# Substitutions in a minibinder against a pyrophosphokinase

The target was 2-amino-4-hydroxy-6-hydroxymethyldihydropteridine pyrophosphokinase from Jiulongibacter sediminis.

Target sequence: MQQNPLTNKKHRAFLALGSNLGDRQKTLLQTVGLIERRIGQVSQKSSVIETPAWGVTDLPDYLNQVLEVYTELWPLDLIKTTLEIENELGRERKQKWGSRSIDIDILYFNDWHFSTPGLIIPHPFIAQRDFVLRPLCEIASDFEHPVLKQNNFSLFSGLKHEQ

Starting 91-residue binder: QKMTVKELKELYEEMAEEDPDFDAAAYASDDEELEKIVDEIAKEKGGFSPELMEKLMKVMAYLKESNMDPDDKRRFLEELIEYLEELIKER

Co-folded model of the target and the binder:
């Protein structure tokens, strides 16, 4: 198995976590632990925010958090690993089909921009999601979106103005 | 049947002639560095199938706008090619 000695680089990634089933805070803590073991060093964590789901949906309220992670994984291995973590936590809770204990989204990977089957970087909906931009601004307000050429603070300010 | 980057670029230029909203320039047609890297990998692997080449060219268009240095681009393309080969084989 040839994994990581080829590049020697650590990549900077931002991950968004969301949990809306069961003991949501315990699930977030478990997820951070798995990320540290399988993906890389969690260098920053936002506070956990709660996003109400009432209104047009019947979904339970989400707890959301954003992490900054330094990893030797490349993007396609990163998405594979996050999907494995999601499936394991769902399997541990004996959940199947359409219900997950945790959602892990990749927001940014370095300052890169690309689209492949199953992965789009940067995440296509960063600029439209308060529950992403708010915690992002806690830990990375000055980080520039590589496509929109605005930092997260500016994107967040624009979203609040349009809402 | 194997394709080269030049052959796929010719196909995309034909598509742009038929669809005014299709931007052939967005499909890696102007990035000689990326094309050289892809052709070097293709030479090492004995060419690419048309299906693999089509998927690869779509990703290459976005890599032009990425801030990757040439070594990162090559490393990413090698992993992407393996990933796409697995997807094609599994379907």
């Amino acid at each position: 198995m040839q994994q990581n000695p080829l590049t020697n680089k650590k990549h900077r990634a931002f991950l968004a976590l969301g949990s809306n089933l069961g003991d949501r805070q315990k699930t977030l803590l478990q997820t951070v632990g798995l990320i540290e073991r399988r993906i890389g060093q969690v260098s920053q964590k936002s506070s956990v925010i709660e996003t109400p789901a009432w209104g047009v949906t019947d979904l339970p309220d989400y707890l959301n958090q954003v992490l900054e992670v330094y990893t030797e994984l490349w993007p396609l291995d990163l998405i594979k690993t996050t999907l494995e973590i999601e499936n394991e936590l769902g399997r541990e809770r004996k959940q199947k089909w359409g219900s997950r204990s945790i959602d892990i989204d990749i927001l940014y990977f370095n300052d890169w921009h690309f689209s492949t089957p199953g992965l789009i970087i940067p995440h296509p909906f960063i600029a439209q999601r308060d529950f992403v931009l708010r915690p992002l601004c806690e830990i990375a307000s000055d980080f520039e979106h590589p496509v929109l050429k605005q930092n997260n603070f500016s994107l967040f300010s624009g979203l609040k103005h349009e809402q | 049947q194997k394709m080269t980057v030049k052959e796929l670029k010719e196909l995309y230029e034909e598509m742009a002639e038929e669809d005014p909203d299709f931007d052939a320039a967005a499909y890696a047609s102007d990035d000689e560095e990326l094309e050289k890297i892809v052709d070097e990998i293709a030479k090492e692997k004995g060419g690419f199938s048309p299906e693999l080449m089509e998927k690869l060219m779509k990703v290459m268009a976005y890599l032009k706008e990425s801030n990757m240095d040439p070594d990162d681009k090559r490393r990413f393309l090698e992993e992407l090619i393996e990933y796409l080969e697995e997807l094609i084989k599994e379907r």

None of these binders was made or assayed, so every structure and outcome is a prediction.

## 1. R75I/L80K

In the binder's fifth helix, R75 lay against target W74, and L80 against target L76 and T116. Following R75I/L80K, predicted binding was reduced, and the starting sequence remained the working design. The mutant had no reliable placement. A lysine beside nonpolar L76 may have been costly, but the substitutions were not separated.

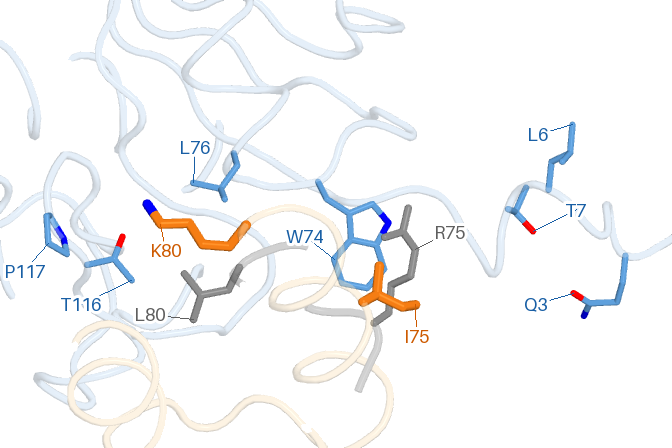
R75I/L80K near target W74, L76 and T116, with old side chains gray, new ones orange and target residues blue. Here and below, any dashes link polar atoms that lie close in one sampled model; the text counts only contacts that most of the models share.

## 2. D72Y/L84I

Binder D72 formed a salt bridge with target K9 and touched target W74 and W112, while binder L84 met target P117. D72Y/L84I gave a worse predicted binder. Its docking was uncertain, perhaps because tyrosine gave up the charge pair and added bulk, though isoleucine could have contributed.

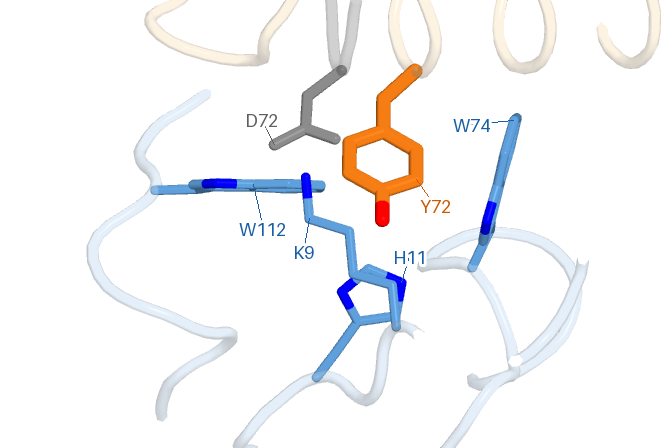
D72Y with target K9, W74 and W112.

## 3. S66A

Binder loop residue S66 only grazed target W112 and H113. Modelled binding after S66A moved neither up nor down appreciably, and serine stayed. Alanine also made only marginal contact, and the binder shifted, gaining and losing contacts elsewhere. The hydroxyl seemed dispensable.

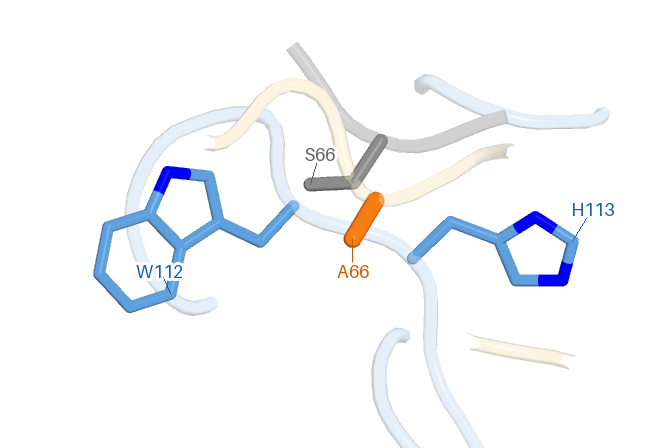
S66A beside target W112 and H113.

## 4. M68D

M68, in the same loop, rested against target W112 and F114. M68D was computed to be unfavorable and was dropped. No dependable pose emerged, probably because a short, charged side chain was a poor partner for these aromatic rings.

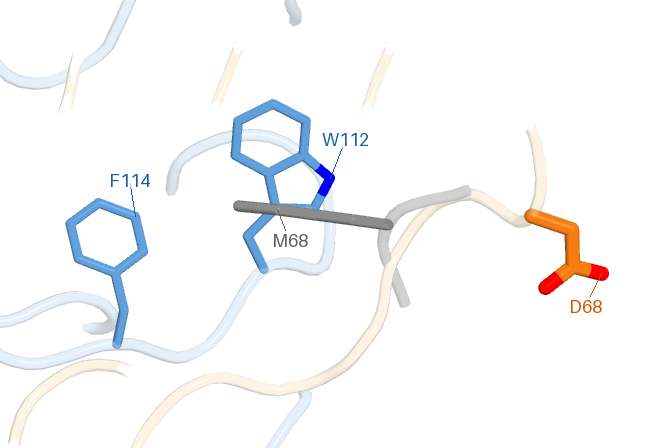
M68D, laid onto the earlier design's pose, with target W112 and F114.

## 5. E79Q

Binder E79 touched target W74 and sat near the like charge of target D77. After E79Q, predicted affinity was far higher, and this mutant became the working design. Glutamine hydrogen-bonded to D77 and contacted target L76, plausibly replacing repulsion with attraction. Binder S66 gained a backbone hydrogen bond with target H113, although binder Y62 lost its contact there and N67 lost a hydrogen bond to target D111.

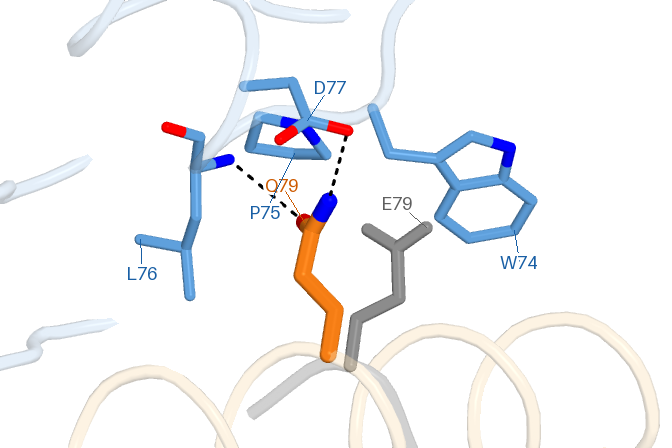
E79Q with target W74, L76 and D77.

## 6. K9N/D72F

The binder's own K9, in its first helix, had no steady contact, whereas its D72 lay against target W74 and W112. K9N/D72F greatly weakened predicted binding and was discarded. The binder could not be placed with confidence. As with tyrosine, a ring at 72 may have been too large, though neither was tried alone.

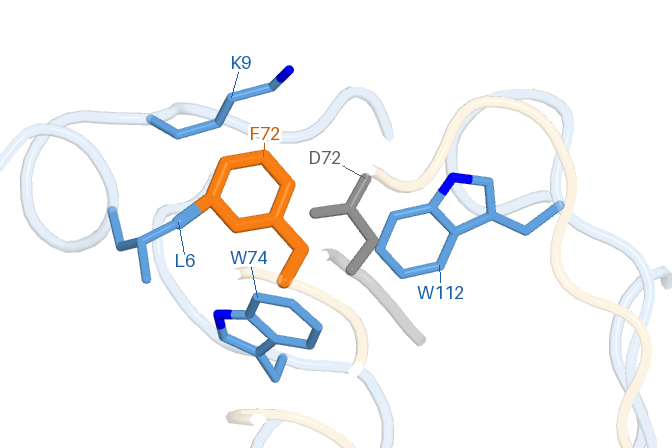
D72F with target K9, W74 and W112.

## 7. S66Q

Binder S66 now shared a backbone hydrogen bond with target H113. Following S66Q, modelled binding was sharply reduced, so serine was kept. The pose became uncertain. Since alanine had been tolerated earlier, this close backbone approach probably left room only for a small side chain.

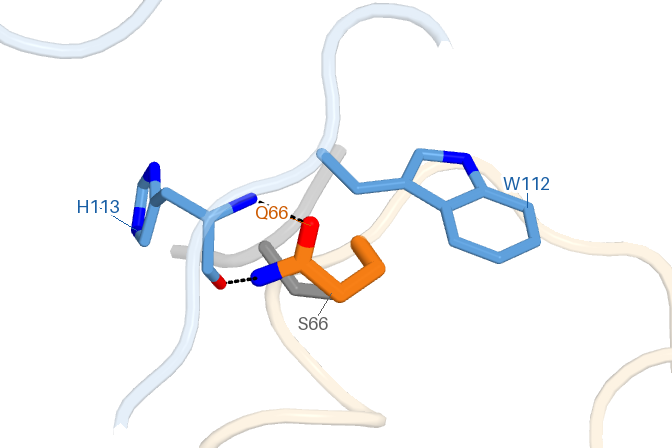
S66Q beside target W112 and H113.

## 8. L84K/L87M

Late in the fifth helix, binder L84 contacted target P117 and L87 brushed it. L84K/L87M made a far worse predicted binder and was set aside. It found no convincing pose. Lysine was the likelier culprit, since a proline ring offers nothing to a charge.

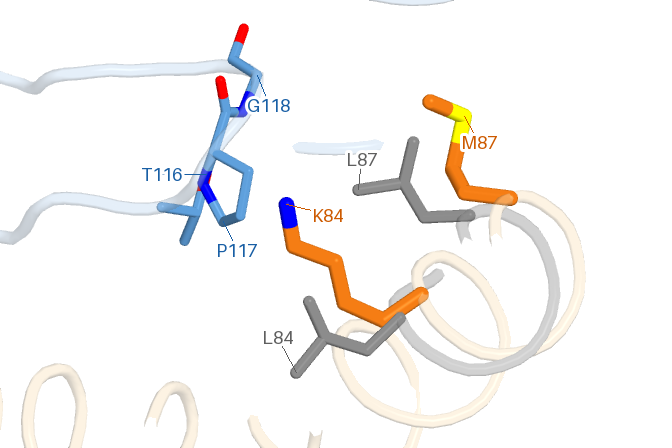
L84K/L87M, laid onto the earlier design's pose, near target T116, P117 and G118.

## 9. R75E/L84E

Binder R75 leaned on target W74, and binder L84 on target P117. Per the model, binding after R75E/L84E moved steeply downward, leaving the working design unchanged. Docking was again unreliable. Glutamate would lack arginine's affinity for an aromatic face and leucine's nonpolar surface, and either loss could have mattered.

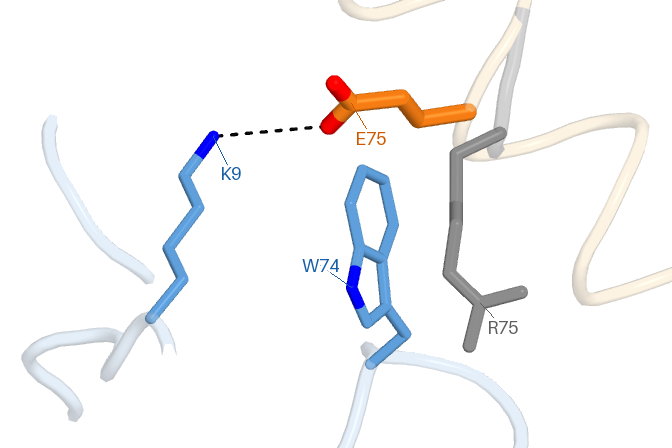
R75E with target K9 and W74.

## 10. K2N/Y83T

Binder K2 had no persistent contact, while binder Y83 touched target L76. K2N/Y83T was predicted to be highly unfavorable and was not kept. Threonine still reached L76, but the binder shifted and its L84 left target P117. The tyrosine ring may have helped seat this end of the helix, though K2N was not excluded.

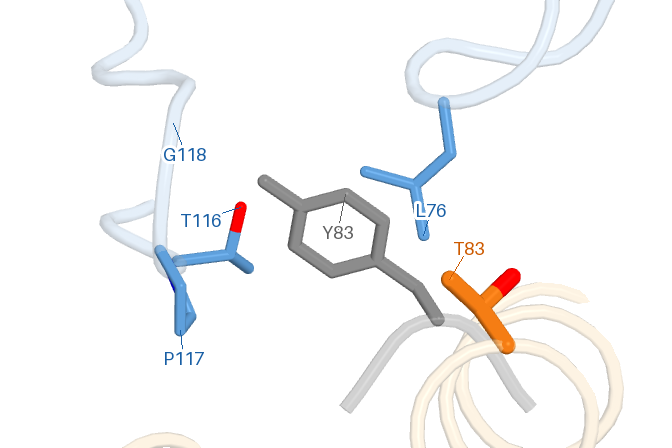
Y83T with target L76, T116 and P117.

## 11. L63M/E65D

Binder L63, in the fourth helix, and E65, in the following loop, only skimmed target F114 and H113, respectively. After L63M/E65D, computed affinity was higher, and both were carried forward. The pose shifted, but the new side chains remained just as peripheral, so the contacts did not explain the gain.

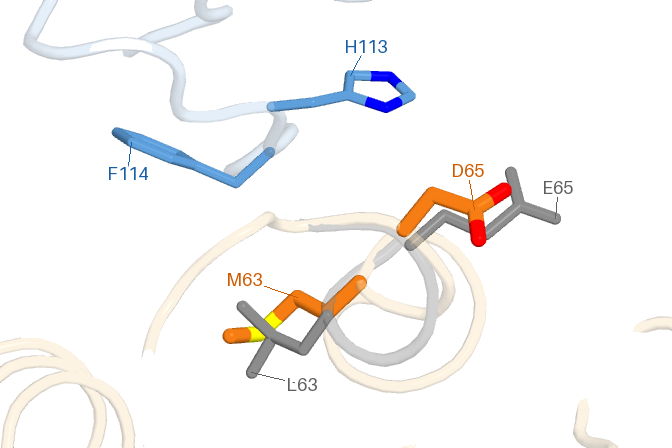
L63M/E65D beside target H113 and F114.

## 12. Y62S

Y62, in the binder's fourth helix, lay against S115 on a target strand. Y62S strengthened predicted binding and joined the working design. Serine kept that contact and hydrogen-bonded to the S115 backbone. Binder M63 engaged target F114, L87 reached target P117, and Y83 bonded to the backbone of target G118, while N67 left target W112. The smaller residue probably let the helix settle against the strand.

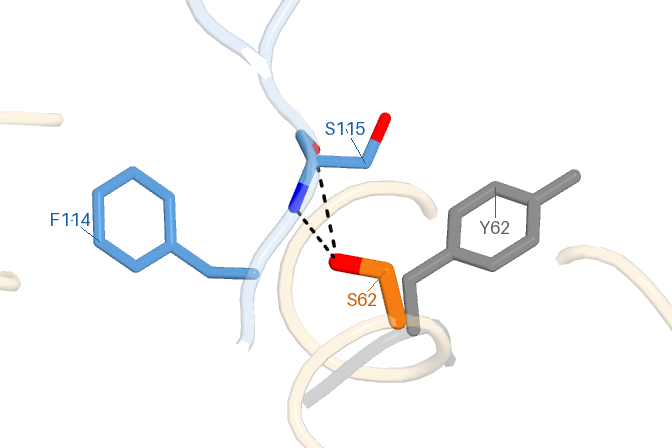
Y62S with target F114 and S115.

## 13. Q79E/L80A

Binder Q79 touched target W74 and L76 and hydrogen-bonded to D77 and the L76 backbone. Binder L80 contacted target L76 and T116. Following Q79E/L80A, predicted binding was enhanced, and both were adopted.

Glutamate kept W74 but again faced the charge of D77, and alanine scarcely reached L76. The binder shifted, its M63 left target F114, and its Y83 traded the backbone bond to target G118 for one to P117. Given the earlier benefit of glutamine, a better fit allowed by alanine may have outweighed the repulsion, but L80A was never tried alone.

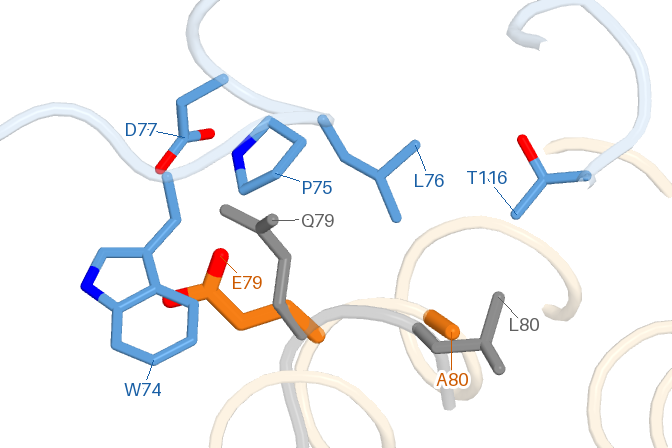
Q79E/L80A with target W74, L76, D77 and T116.

## 14. E7Y/M68R

Binder E7 lightly touched target F125 and R129, and binder M68 lay against target W112 and F114. E7Y/M68R yielded a much worse predicted binder and was rejected. It had no trustworthy placement. This was consistent with the aromatic pair disfavoring either charge at 68, although E7Y may have contributed.

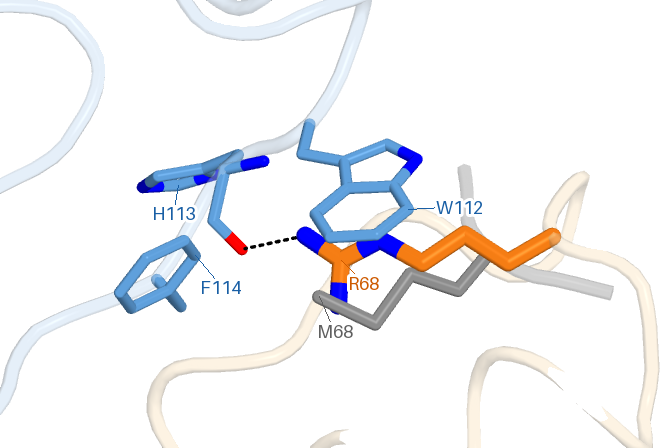
M68R with target W112, H113 and F114.

## 15. V59P

V59, in the binder's fourth helix, contacted target T116. Modelled binding after V59P moved far downward, and valine stayed. Proline still touched T116, but the pose changed, and binder Y83 and L87 lost their packing against target P117. Lacking a backbone amide hydrogen, proline may have distorted the helix.

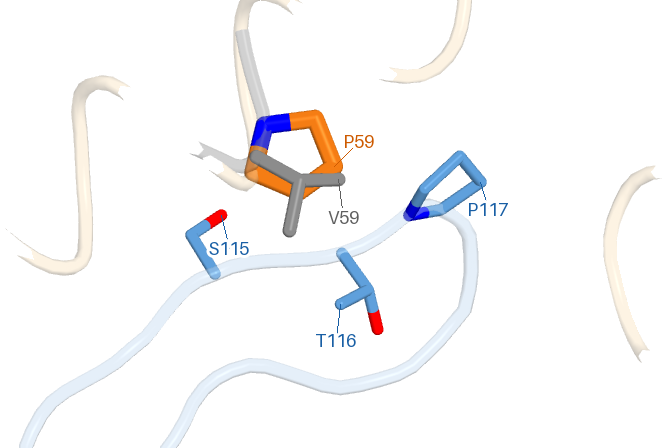
V59P with target S115, T116 and P117.

## 16. M68L

Binder M68 spanned target W112 and F114. M68L was unfavorable in the prediction and was not retained. Leucine touched only W112. Being nonpolar was apparently not enough, and methionine's length and flexibility probably let it reach both rings.

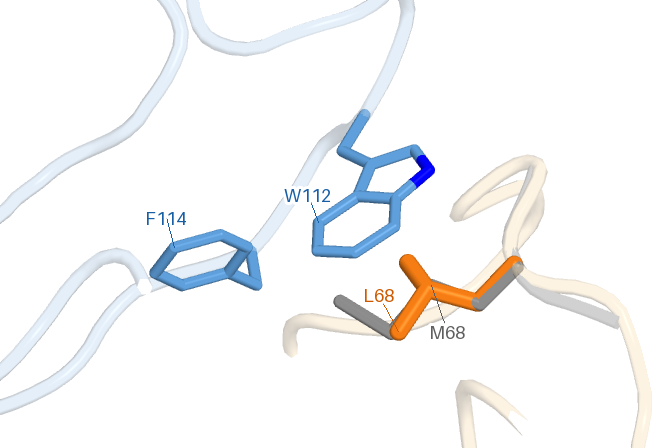
M68L with target W112 and F114.

## 17. L11M

L11, in the binder's first helix, touched target P124. After L11M, predicted affinity was about the same, and leucine was kept. Methionine made no steady contact, suggesting that this one contributed little.

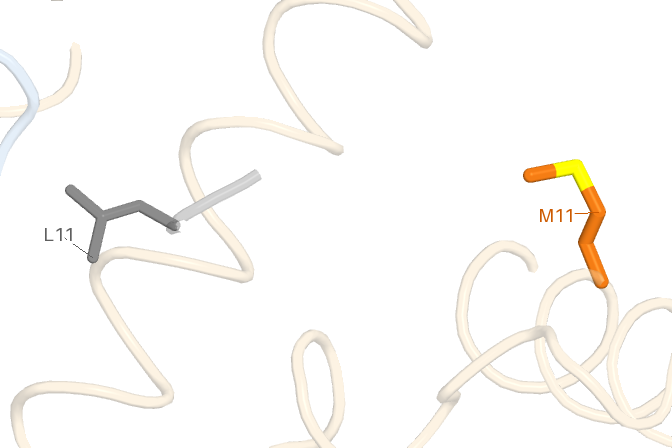
L11M, with the old binder laid onto the new pose and no target residue close enough to draw.

## 18. F76I/E79K

Binder F76 sat among target W74, P75 and F114, while binder E79 touched W74 near D77. F76I/E79K left predicted binding essentially unchanged and was not adopted. Isoleucine kept those partners and added target W112, and lysine formed a salt bridge with D77. However, the pose shifted, and binder S66 and N67 lost hydrogen bonds to the backbone of target H113 and D111, perhaps cancelling the gains.

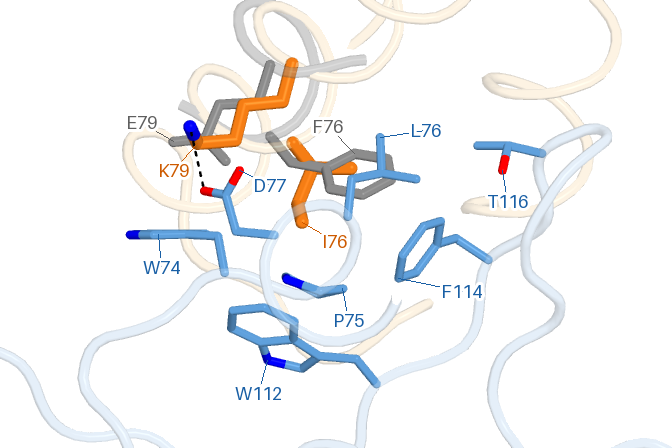
F76I/E79K with target W74, P75, D77, W112 and F114.

## What the predictions favored

The best design came from mutant 13 and carried Y62S/L63M/E65D/L80A, with position 79 back at glutamate. Its interface was confidently modelled, and its predicted binding was far better than at the start.

Final binder: QKMTVKELKELYEEMAEEDPDFDAAAYASDDEELEKIVDEIAKEKGGFSPELMEKLMKVMASMKDSNMDPDDKRRFLEEAIEYLEELIKER

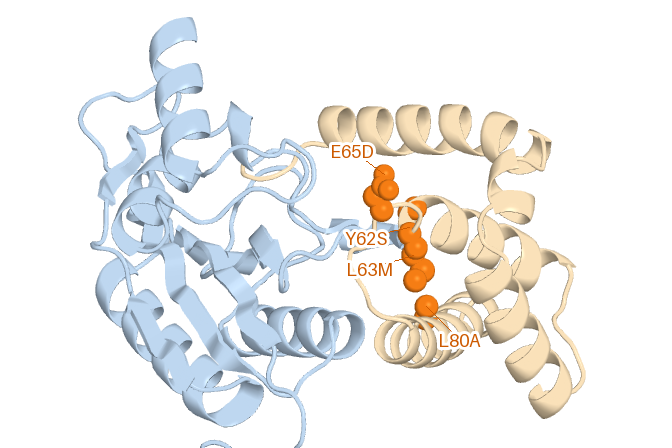
The final complex, with the target pale blue, the binder pale orange and side chains that differ from the start as orange spheres.

The predictions favored covering the target's aromatic patch of W74, W112 and F114. On the binder, this meant methionine at 68, phenylalanine or possibly isoleucine at 76, and probably R75 and a compact D72 paired with target K9. Binder Y83, L84 and L87 supplied the ring and nonpolar side chains around target L76 and P117, and V59 met target T116.

Along target residues 111 to 115, the models preferred small side chains at binder 62 and 66, with S62, S66 and N67 hydrogen-bonding to the target backbone. Opposite target D77, glutamine at 79 helped greatly beside L80, yet glutamate served alongside A80, so these positions were best judged together.

The substitutions to avoid were proline at 59, glutamine at 66, and aspartate or leucine at 68. Paired mutants argued, less firmly, against arginine at 68, rings at 72, replacing R75, lysine at 80, shrinking Y83 and putting a charge at 84.